# Antibody substitutions against a periplasmic heavy metal sensor

The target is a periplasmic heavy metal sensor from Cytophagales.

Target sequence: MKKSFIILALVSLSAASAHAQVPAPTAAMQAAVSSQTQRLTQELGLSADQQTRLRKVLLLTRQHMDADRAAHQGDPAGLQTAMAFDRAKSDELIRGVLTPAQYVRYQQNKAARIGQLHTVAH

Starting antibody Fv, numbered sequentially along each chain: VH: QVQLVQSGAEVKKPGASVKVSCKAFGYTSDEISDHWVRQAPGQGLEWVGWIIDLLDLTNYAQKFQGRVTMTRDTSISTAYMELSRLRSDDTAVYYCARAEIMRSAFDIWGQGTMVTVSS VL: DIQMTQSPSSVSASVGDRVTIACRASESILTFLNWYQQRPGKAPQLLIYAASNLHSGVPSRFSGSGSGTDFTLTINSLQPEDFATYYCQQVKRSPWTFGGGTKLEIK

In silico complex, binder last:
């Protein structure tokens, strides 16, 4: 009979519960996101609609990074993996907000910023 | 406990459209991506796309671009996938699945909806 | 698109055996790889996320390993309920492609 398969599958699914809720955004996060959105607007020529969506992506990213820091206290390797995942997902969402041309510019500006930091870091 | 329940099987003729629904029950976060995955008879899994209502974003696999529309009605916790200009090779079971937006693990799946396209 | 190649396409094994299933990505996906189990006529179920993390409620006889391009799902002490098809999925970059699947048959 099929009953045992249904019971077994439900037990597996019930242990899988839930999307953990991330912490609520802080005023500091919202201020940082507003500043970052304004800079990207000037660099990329974002529409009002793009700015609204970008703010949501950036805020969500920071909330998840904070949740990952809390979940991986004393686990630096796990934190590094979680942060890499957060950055990759954030970039995929940003690509969805931007046009292809804006996204190419976005990546170029990021690479230039990282290169500038390397030159100055001592 | 979260559960996804999909609409019933559909039989369509080539050239028609189909709209499959996926209703969520139980506690859910609004930080959800809804994904659609299809499986032709005897074949593997194929990702169709996602909708993230919170961000007002959709993303479709290129082979479905122009034929698929994903929407959500948050008031009834229901996601929809509409596929137009159906052809026989669109015959498949269509699954909805959920992940947290920043996670991409499909930890909750609907039961699947069989869509048969035949003359 | 990132291509995902699973091998073998099918495997036959006895209860109690150790089974390994391989998954290879066409470019590095770091650890952004999930494994799913699909029983006949049922929806897939998540087994492993981020290459090596066991999903809640999944028996400890399942494990995942690998990074970069080469990944392995291992089932220790195979049980009758493990008869299913197994899929890997990359989740680094859209489209979130699946491997072709590995059908595990119990002798």
């Amino acid at each position: 009979m099929k009953k045992s398969f249904i019971i077994l599958a439900l037990v597996s699914l019930s242990a899988a519960s839930a999307h953990a809720q991330v912490p609520a955004p802080t005023a500091a996060m919202q201020a940082a996101v507003s500043s970052q959105t304004q800079r990207l607007t000037q660099e990329l020529g974002l529409s009002a609609d793009q700015q609204t969506r970008l703010r949501k992506v950036l805020l969500l990213t920071r909330q998840h990074m904070d949740a990952d820091r809390a979940a991986h206290q004393g686990d630096p390797a796990g934190l590094q993996t979680a942060m890499a995942f957060d950055r990759a997902k954030s970039d995929e969402l940003i690509r969805g907000v931007l046009t292809p041309a804006q996204y190419v510019r976005y990546q170029q500006n990021k690479a230039a910023r990282i290169g500038q930091l390397h030159t100055v870091a001592h | 406990q979260v559960q996804l329940v999909q609409s019933g099987a559909e039989v369509k003729k080539p050239g028609a459209s189909v709209k499959v629904s996926c209703k969520a029950f139980g506690y859910t976060s609004d930080e959800i991506s809804d994904h659609w995955v299809r499986q032709a008879p005897g074949q593997g899994l194929e990702w169709v796309g996602w909708i993230i209502d919170l961000l007002d974003l959709t993303n479709y696999a290129q082979k479905f671009q122009g034929r698929v529309t994903m929407t959500r009605d948050t008031s009834i916790s229901t996601a929809y996938m509409e596929l137009s200009r159906l052809r026989s090779d669109d015959t498949a079971v269509y699954y909805c699945a959920r992940a947290e937006i920043m996670r991409s693990a499909f930890d909750i799946w609907g039961q699947g909806t069989m869509v048969t396209v035949s003359s | 698109d990132i291509q995902m190649t699973q091998s073998p396409s099918s495997v036959s094994a006895s209860v109690g055996d150790r089974v390994t299933i391989a998954c290879r990505a066409s470019e590095s996906i770091l650890t952004f790889l999930n494994w799913y189990q699909q029983r006949p006529g049922k929806a897939p179920q998540l087994l492993i996320y981020a290459a090596s993390n066991l999903h809640s409620g999944v028996p400890s006889r399942f494990s995942g390993s690998g990074s970069g391009t080469d990944f392995t799902l291992t089932i220790n002490s195979l049980q009758p309920e493990d008869f299913a098809t197994y899929y890997c999925q990359q989740v680094k970059r859209s489209p979130w492609t699946f491997g072709g699947g590995t059908k595990l048959e119990i002798k």

Every structure and binding effect described here is predicted by computation, not measured.

## The CDR3 loops and their neighbours

Problem: What happens on changing heavy glutamate 100 to leucine (CDR-H3) and light tryptophan 96 to lysine (CDR-L3)?

Solution: Computed binding goes up, and this candidate becomes the parent, the design on which further substitutions are made. Heavy Leu100 rests against target Ala18 and His19, which glutamate only grazed. Light Lys96 replaces packing and a hydrogen bond with a salt bridge to target Glu92, though it approaches the like charge of target Lys89. The binder also shifts, and neither substitution can be credited alone.

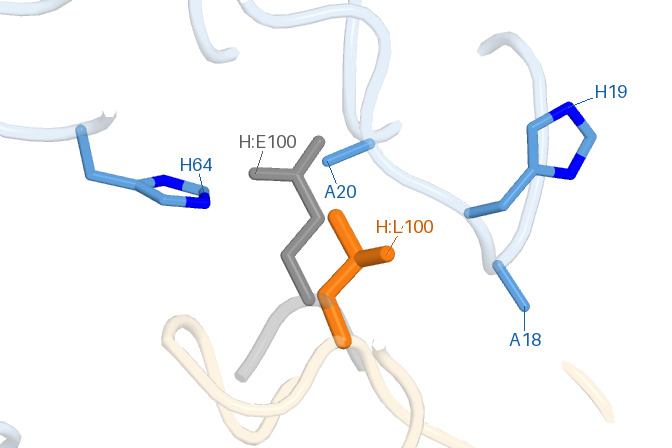
Heavy glutamate 100 (gray) to leucine (orange), with target Ala18, His19, Ala20 and His64 (blue). Throughout, dashed lines are the polar contacts of just the one model drawn; a bond that most other predictions lack is treated as absent in the text.

Problem: What about returning heavy leucine 100 to glutamate, with light serine 94 to threonine (CDR-L3)?

Solution: The pair is predicted to be tolerated, and the parent stays. Heavy Glu100 keeps target His19 and trades packing against Ala18 for a hydrogen bond to His64, possibly an even exchange. Either residue at light 94 only brushes target Glu92.

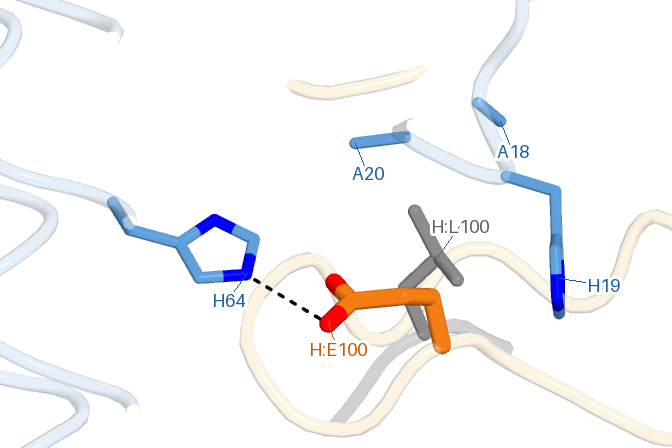
Heavy leucine 100 to glutamate, near target Ala18, His19 and His64.

Problem: How does heavy leucine 100 to glutamate fare alongside light phenylalanine 32 to leucine, histidine 55 to glutamine and lysine 92 to leucine, one in each light CDR?

Solution: Computed binding is about level, so none is kept. Heavy Glu100 still meets target His19, while the smaller light Leu32 holds target Phe85 but loses Ala88. Light Gln55 gives up target Ala15, and light 92 remains peripheral.

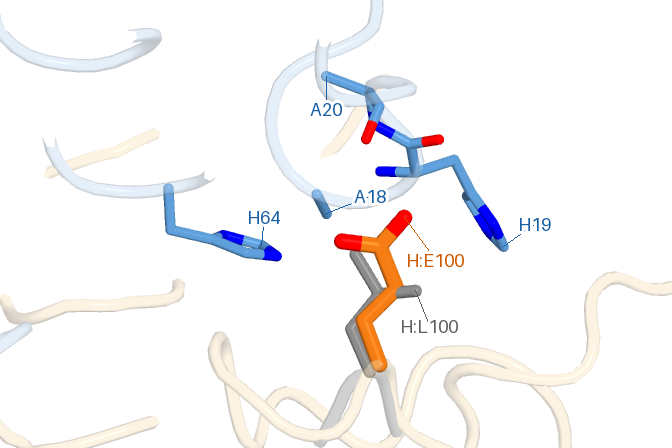
Heavy leucine 100 to glutamate, beside target His19 and Ala20.

## The CDR2 loops and CDR-H3

Problem: What follows from heavy tryptophan 50 to asparagine (CDR-H2) with light serine 52 to tryptophan (CDR-L2)?

Solution: This candidate is expected to bind much like the parent, which stays. Heavy 50 loses its packing against target Glu92, and heavy Leu55 leaves target Leu93. The new ring at light 52 reaches target Thr81, perhaps compensating.

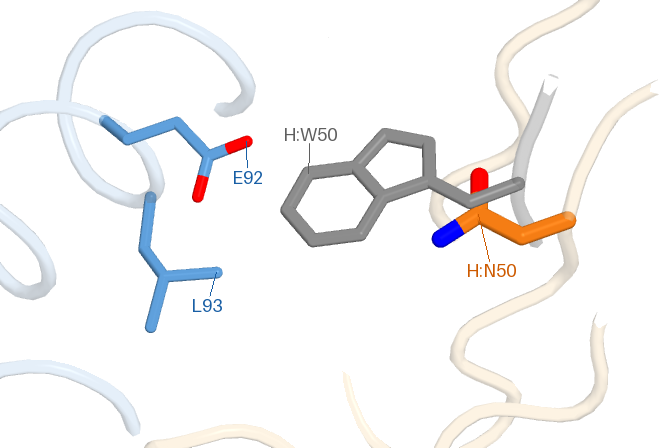
Heavy tryptophan 50 to asparagine, with target Glu92 and Leu93.

Problem: What is the effect of heavy leucine 100 to tyrosine with light serine 56 to valine (CDR-L2)?

Solution: Computed binding hardly moves, and the parent is retained. Heavy Tyr100 keeps target His19 but not Ala18, and light Val56 loses target Ala15. Backbone hydrogen bonds appear from heavy Asp56 to target Arg53 and from light Ser94 to target Glu92.

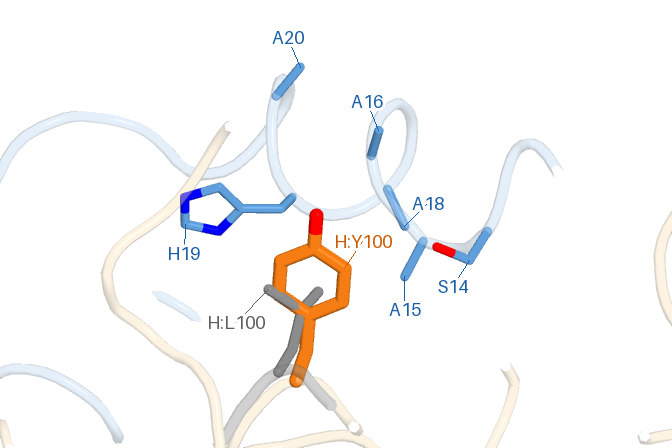
Heavy leucine 100 to tyrosine, near target Ala15, Ala18 and His19.

Problem: How do heavy aspartate 107 to glutamate (CDR-H3) and light asparagine 53 to aspartate (CDR-L2) fare?

Solution: They are predicted to be tolerated but are not carried forward. Heavy Asp107 only skims target Ala18, and neither new side chain makes a lasting contact, which probably explains the indifference.

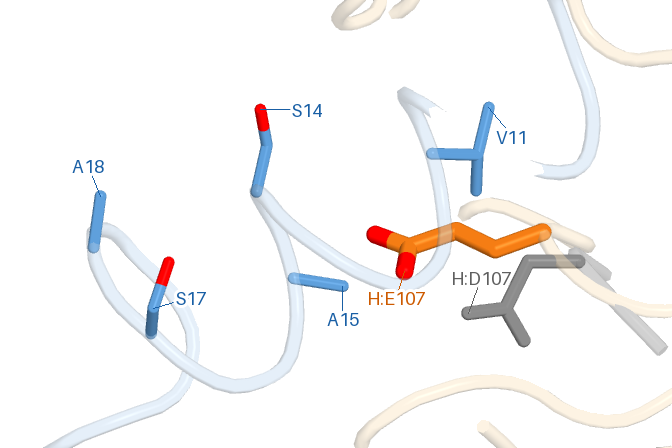
Heavy aspartate 107 to glutamate, with target Ser14, Ala15 and Ala18.

Problem: What comes of heavy alanine 99 to phenylalanine and isoleucine 101 to methionine, both in CDR-H3?

Solution: The pair is predicted to be severely damaging and is dropped. Heavy Met101 keeps target Leu60 and gains a backbone hydrogen bond to Lys89, but loses Leu93. The binder shifts: heavy Ser104 gains target Phe85, but heavy Met102 leaves target Leu60 and Lys89, and heavy Leu54 leaves target Lys56. Heavy Phe99 makes no stable contact; its bulk may distort the loop, though either substitution could be responsible.

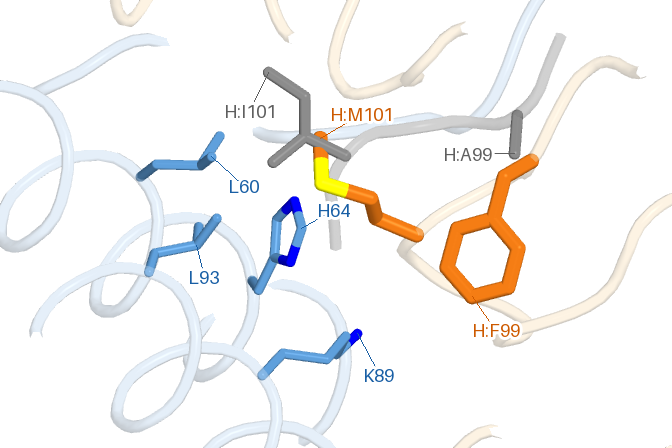
Heavy alanine 99 to phenylalanine and isoleucine 101 to methionine, with target Leu60, Lys89 and Leu93.

Problem: What about heavy tryptophan 50 to lysine with light leucine 54 to isoleucine (CDR-L2)?

Solution: This is a comparable predicted binder, and the parent stands. Heavy Lys50 replaces packing with a salt bridge to target Glu92, and light Ala50 gains target Phe85. Those gains may be offset as heavy Leu55 and Leu57 lose target Leu93 and Val97, respectively. Light Ile54 scarcely reaches the target.

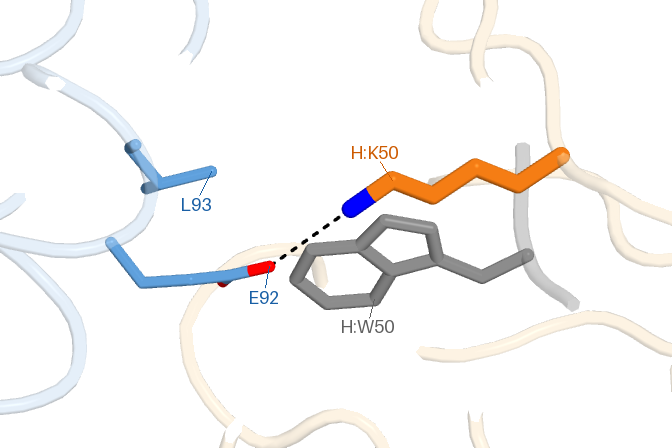
Heavy tryptophan 50 to lysine, beside target Glu92 and Leu93.

## Heavy and light loops along the target helices

Problem: What results from heavy tyrosine 27 to arginine (CDR-H1) and leucine 55 to phenylalanine (CDR-H2), plus light serine 94 to threonine and lysine 96 to tryptophan?

Solution: This candidate is expected to be a stronger binder and becomes the parent. The larger heavy Phe55 keeps target Lys56, Val57 and Leu93 and adds hydrophobic Leu60. Light Thr94 now hydrogen-bonds to target Glu92 and Arg95. Light Trp96 exchanges the salt bridge with target Glu92 for a hydrogen bond and removes a positive charge near Lys89.

As the binder shifts, heavy Asp56 gains a salt bridge to target Arg53, while light Arg93 nears the like-charged target Arg95. Heavy 27 stays out of contact, and individual contributions cannot be separated.

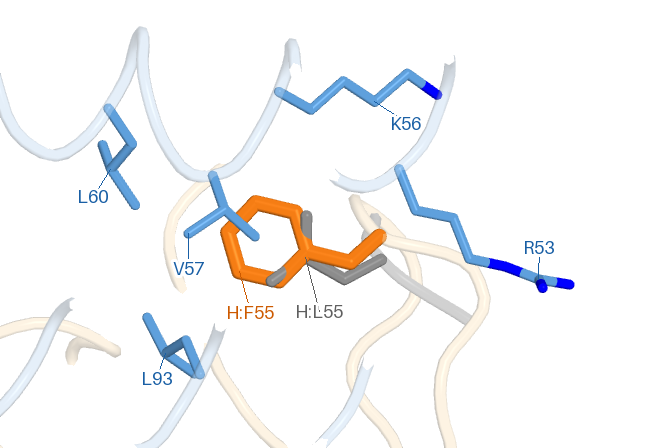
Heavy leucine 55 to phenylalanine, among target Lys56, Val57, Leu60 and Leu93.

Problem: How does a candidate fare with heavy aspartate 56 to asparagine and methionine 102 to phenylalanine, plus light threonine 31 to tryptophan and lysine 92 to tyrosine?

Solution: Computed binding stays about the same, and the parent remains. In CDR-H3, heavy Phe102 adds target Thr61, Asp86 and Leu93; in CDR-L1, light Trp31 covers target Thr81, Ala84 and Phe85. Light Tyr92 stays marginal. Neutral heavy Asn56 forfeits the salt bridge to target Arg53, and heavy Ile101 loses target Leu60, possibly cancelling the extra packing.

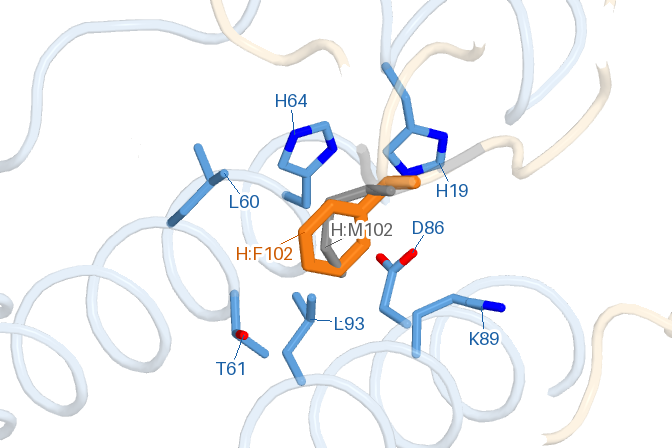
Heavy methionine 102 to phenylalanine, among target Leu60, Thr61, His64, Asp86 and Lys89.

Problem: What do heavy leucine 100 to glutamate and light phenylalanine 32 to leucine do in this parent?

Solution: Together they are predicted to be advantageous, and both are kept. Heavy Leu100 has no lasting contact here, whereas glutamate meets target His19. Light Leu32 retains the ring's contacts with target Phe85, Ala88 and Lys89. Heavy Trp50 and Ser104 gain packing against target Glu92 and Lys89, respectively, although the salt bridge to target Arg53 goes. Both substitutions appear in an earlier neutral candidate, so their value seems to depend on the surrounding residues.

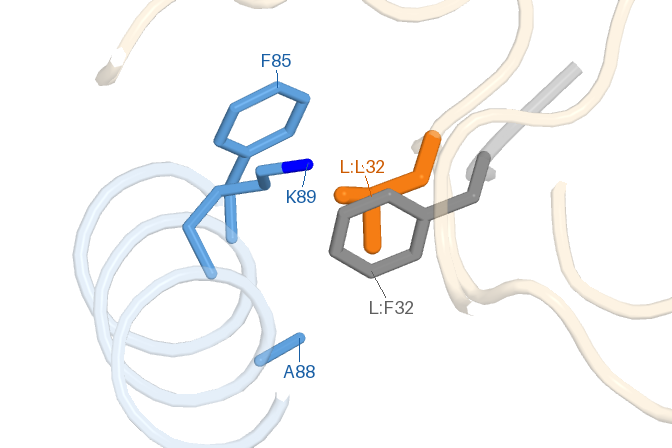
Light phenylalanine 32 to leucine, with target Phe85, Ala88 and Lys89.

## Around target Ala84 to Lys89

Problem: What follows from light leucine 30 to isoleucine (CDR-L1) and lysine 92 to serine (CDR-L3)?

Solution: The result is a similar predicted binder, leaving the parent in place. Light Ile30 preserves the hydrophobic contact with target Ala84, and light 92 is at the fringe either way.

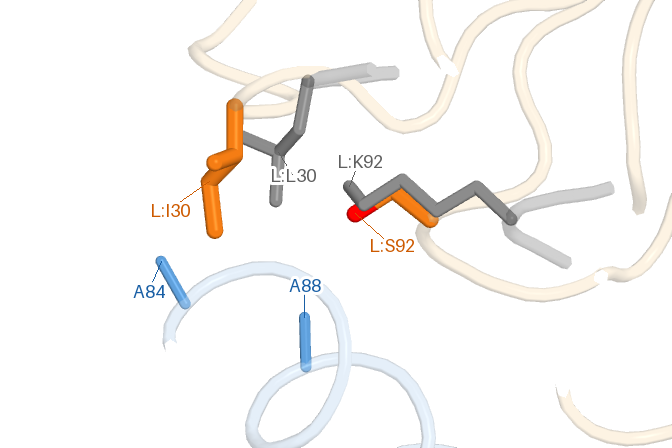
Light leucine 30 to isoleucine and lysine 92 to serine, near target Ala84 and Ala88.

Problem: What about heavy serine 104 to asparagine (CDR-H3) with light lysine 92 to isoleucine?

Solution: Computed binding goes down sharply, and neither is kept. Heavy Asn104 still touches target Lys89 but lacks serine's hydrogen bond. Light Ile92 settles against target Ala88 as the binder shifts, and light Leu32 loses target Ala88 and Lys89. Since light 92 accepts other replacements, asparagine is the likelier cause, though it is not tested alone.

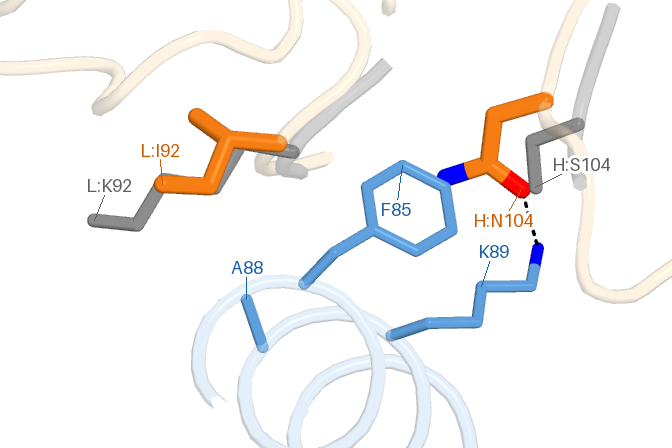
Heavy serine 104 to asparagine and light lysine 92 to isoleucine, with target Phe85, Ala88 and Lys89.

Problem: What is the effect of heavy glutamate 100 to lysine with light alanine 50 to leucine (CDR-L2)?

Solution: This is a poorer predicted binder, so the parent stays. With its charge reversed, heavy 100 loses target His19. Light Leu50 keeps target Phe85, but heavy Ser104 and light Leu32 lose packing against target Lys89 and Ala88, respectively. Either the charge or the added bulk could be at fault.

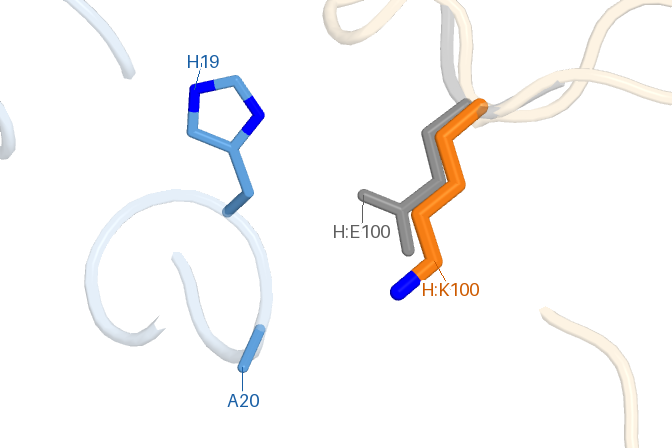
Heavy glutamate 100 to lysine, near target His19 and Ala20.

## The whole interface

The best candidate, expected to be a much stronger binder than the start, differs from it by heavy Arg27 and Phe55 and light Leu32 and Thr94.

Final sequence: VH: QVQLVQSGAEVKKPGASVKVSCKAFGRTSDEISDHWVRQAPGQGLEWVGWIIDLFDLTNYAQKFQGRVTMTRDTSISTAYMELSRLRSDDTAVYYCARAEIMRSAFDIWGQGTMVTVSS VL: DIQMTQSPSSVSASVGDRVTIACRASESILTLLNWYQQRPGKAPQLLIYAASNLHSGVPSRFSGSGSGTDFTLTINSLQPEDFATYYCQQVKRTPWTFGGGTKLEIK

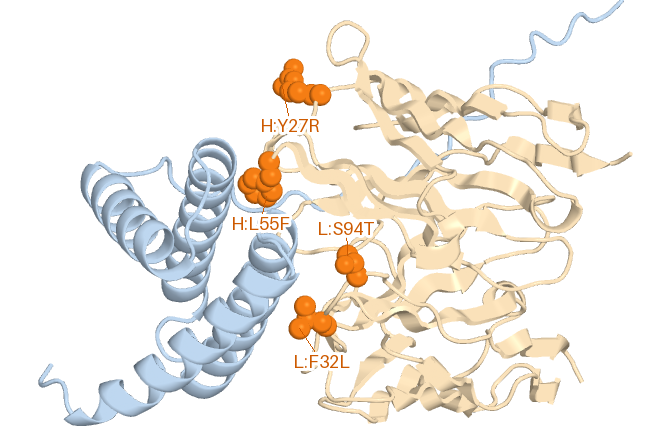
The final complex, with the target pale blue, the binder pale orange and side chains differing from the start as orange spheres.

The predictions favor hydrophobic side chains over target Val57, Leu60 and Leu93, supplied by heavy Phe55, Ile101 and Met102, and light Leu32 against target Phe85 and Ala88. Charged target residues suit hydrogen-bonding partners: small heavy Ser104 for Lys89, and light Thr94 and Trp96 around Glu92 and Arg95. Heavy 100 accepts glutamate, leucine or tyrosine beside target His19, depending on the parent, while heavy 50 is permissive.

Extra aromatic contact does not by itself ensure better predicted binding. The combinations to avoid are heavy Phe99 with Met101, heavy Asn104 with light Ile92, and heavy Lys100 with light Leu50, each of which loses modelled packing around target Lys89.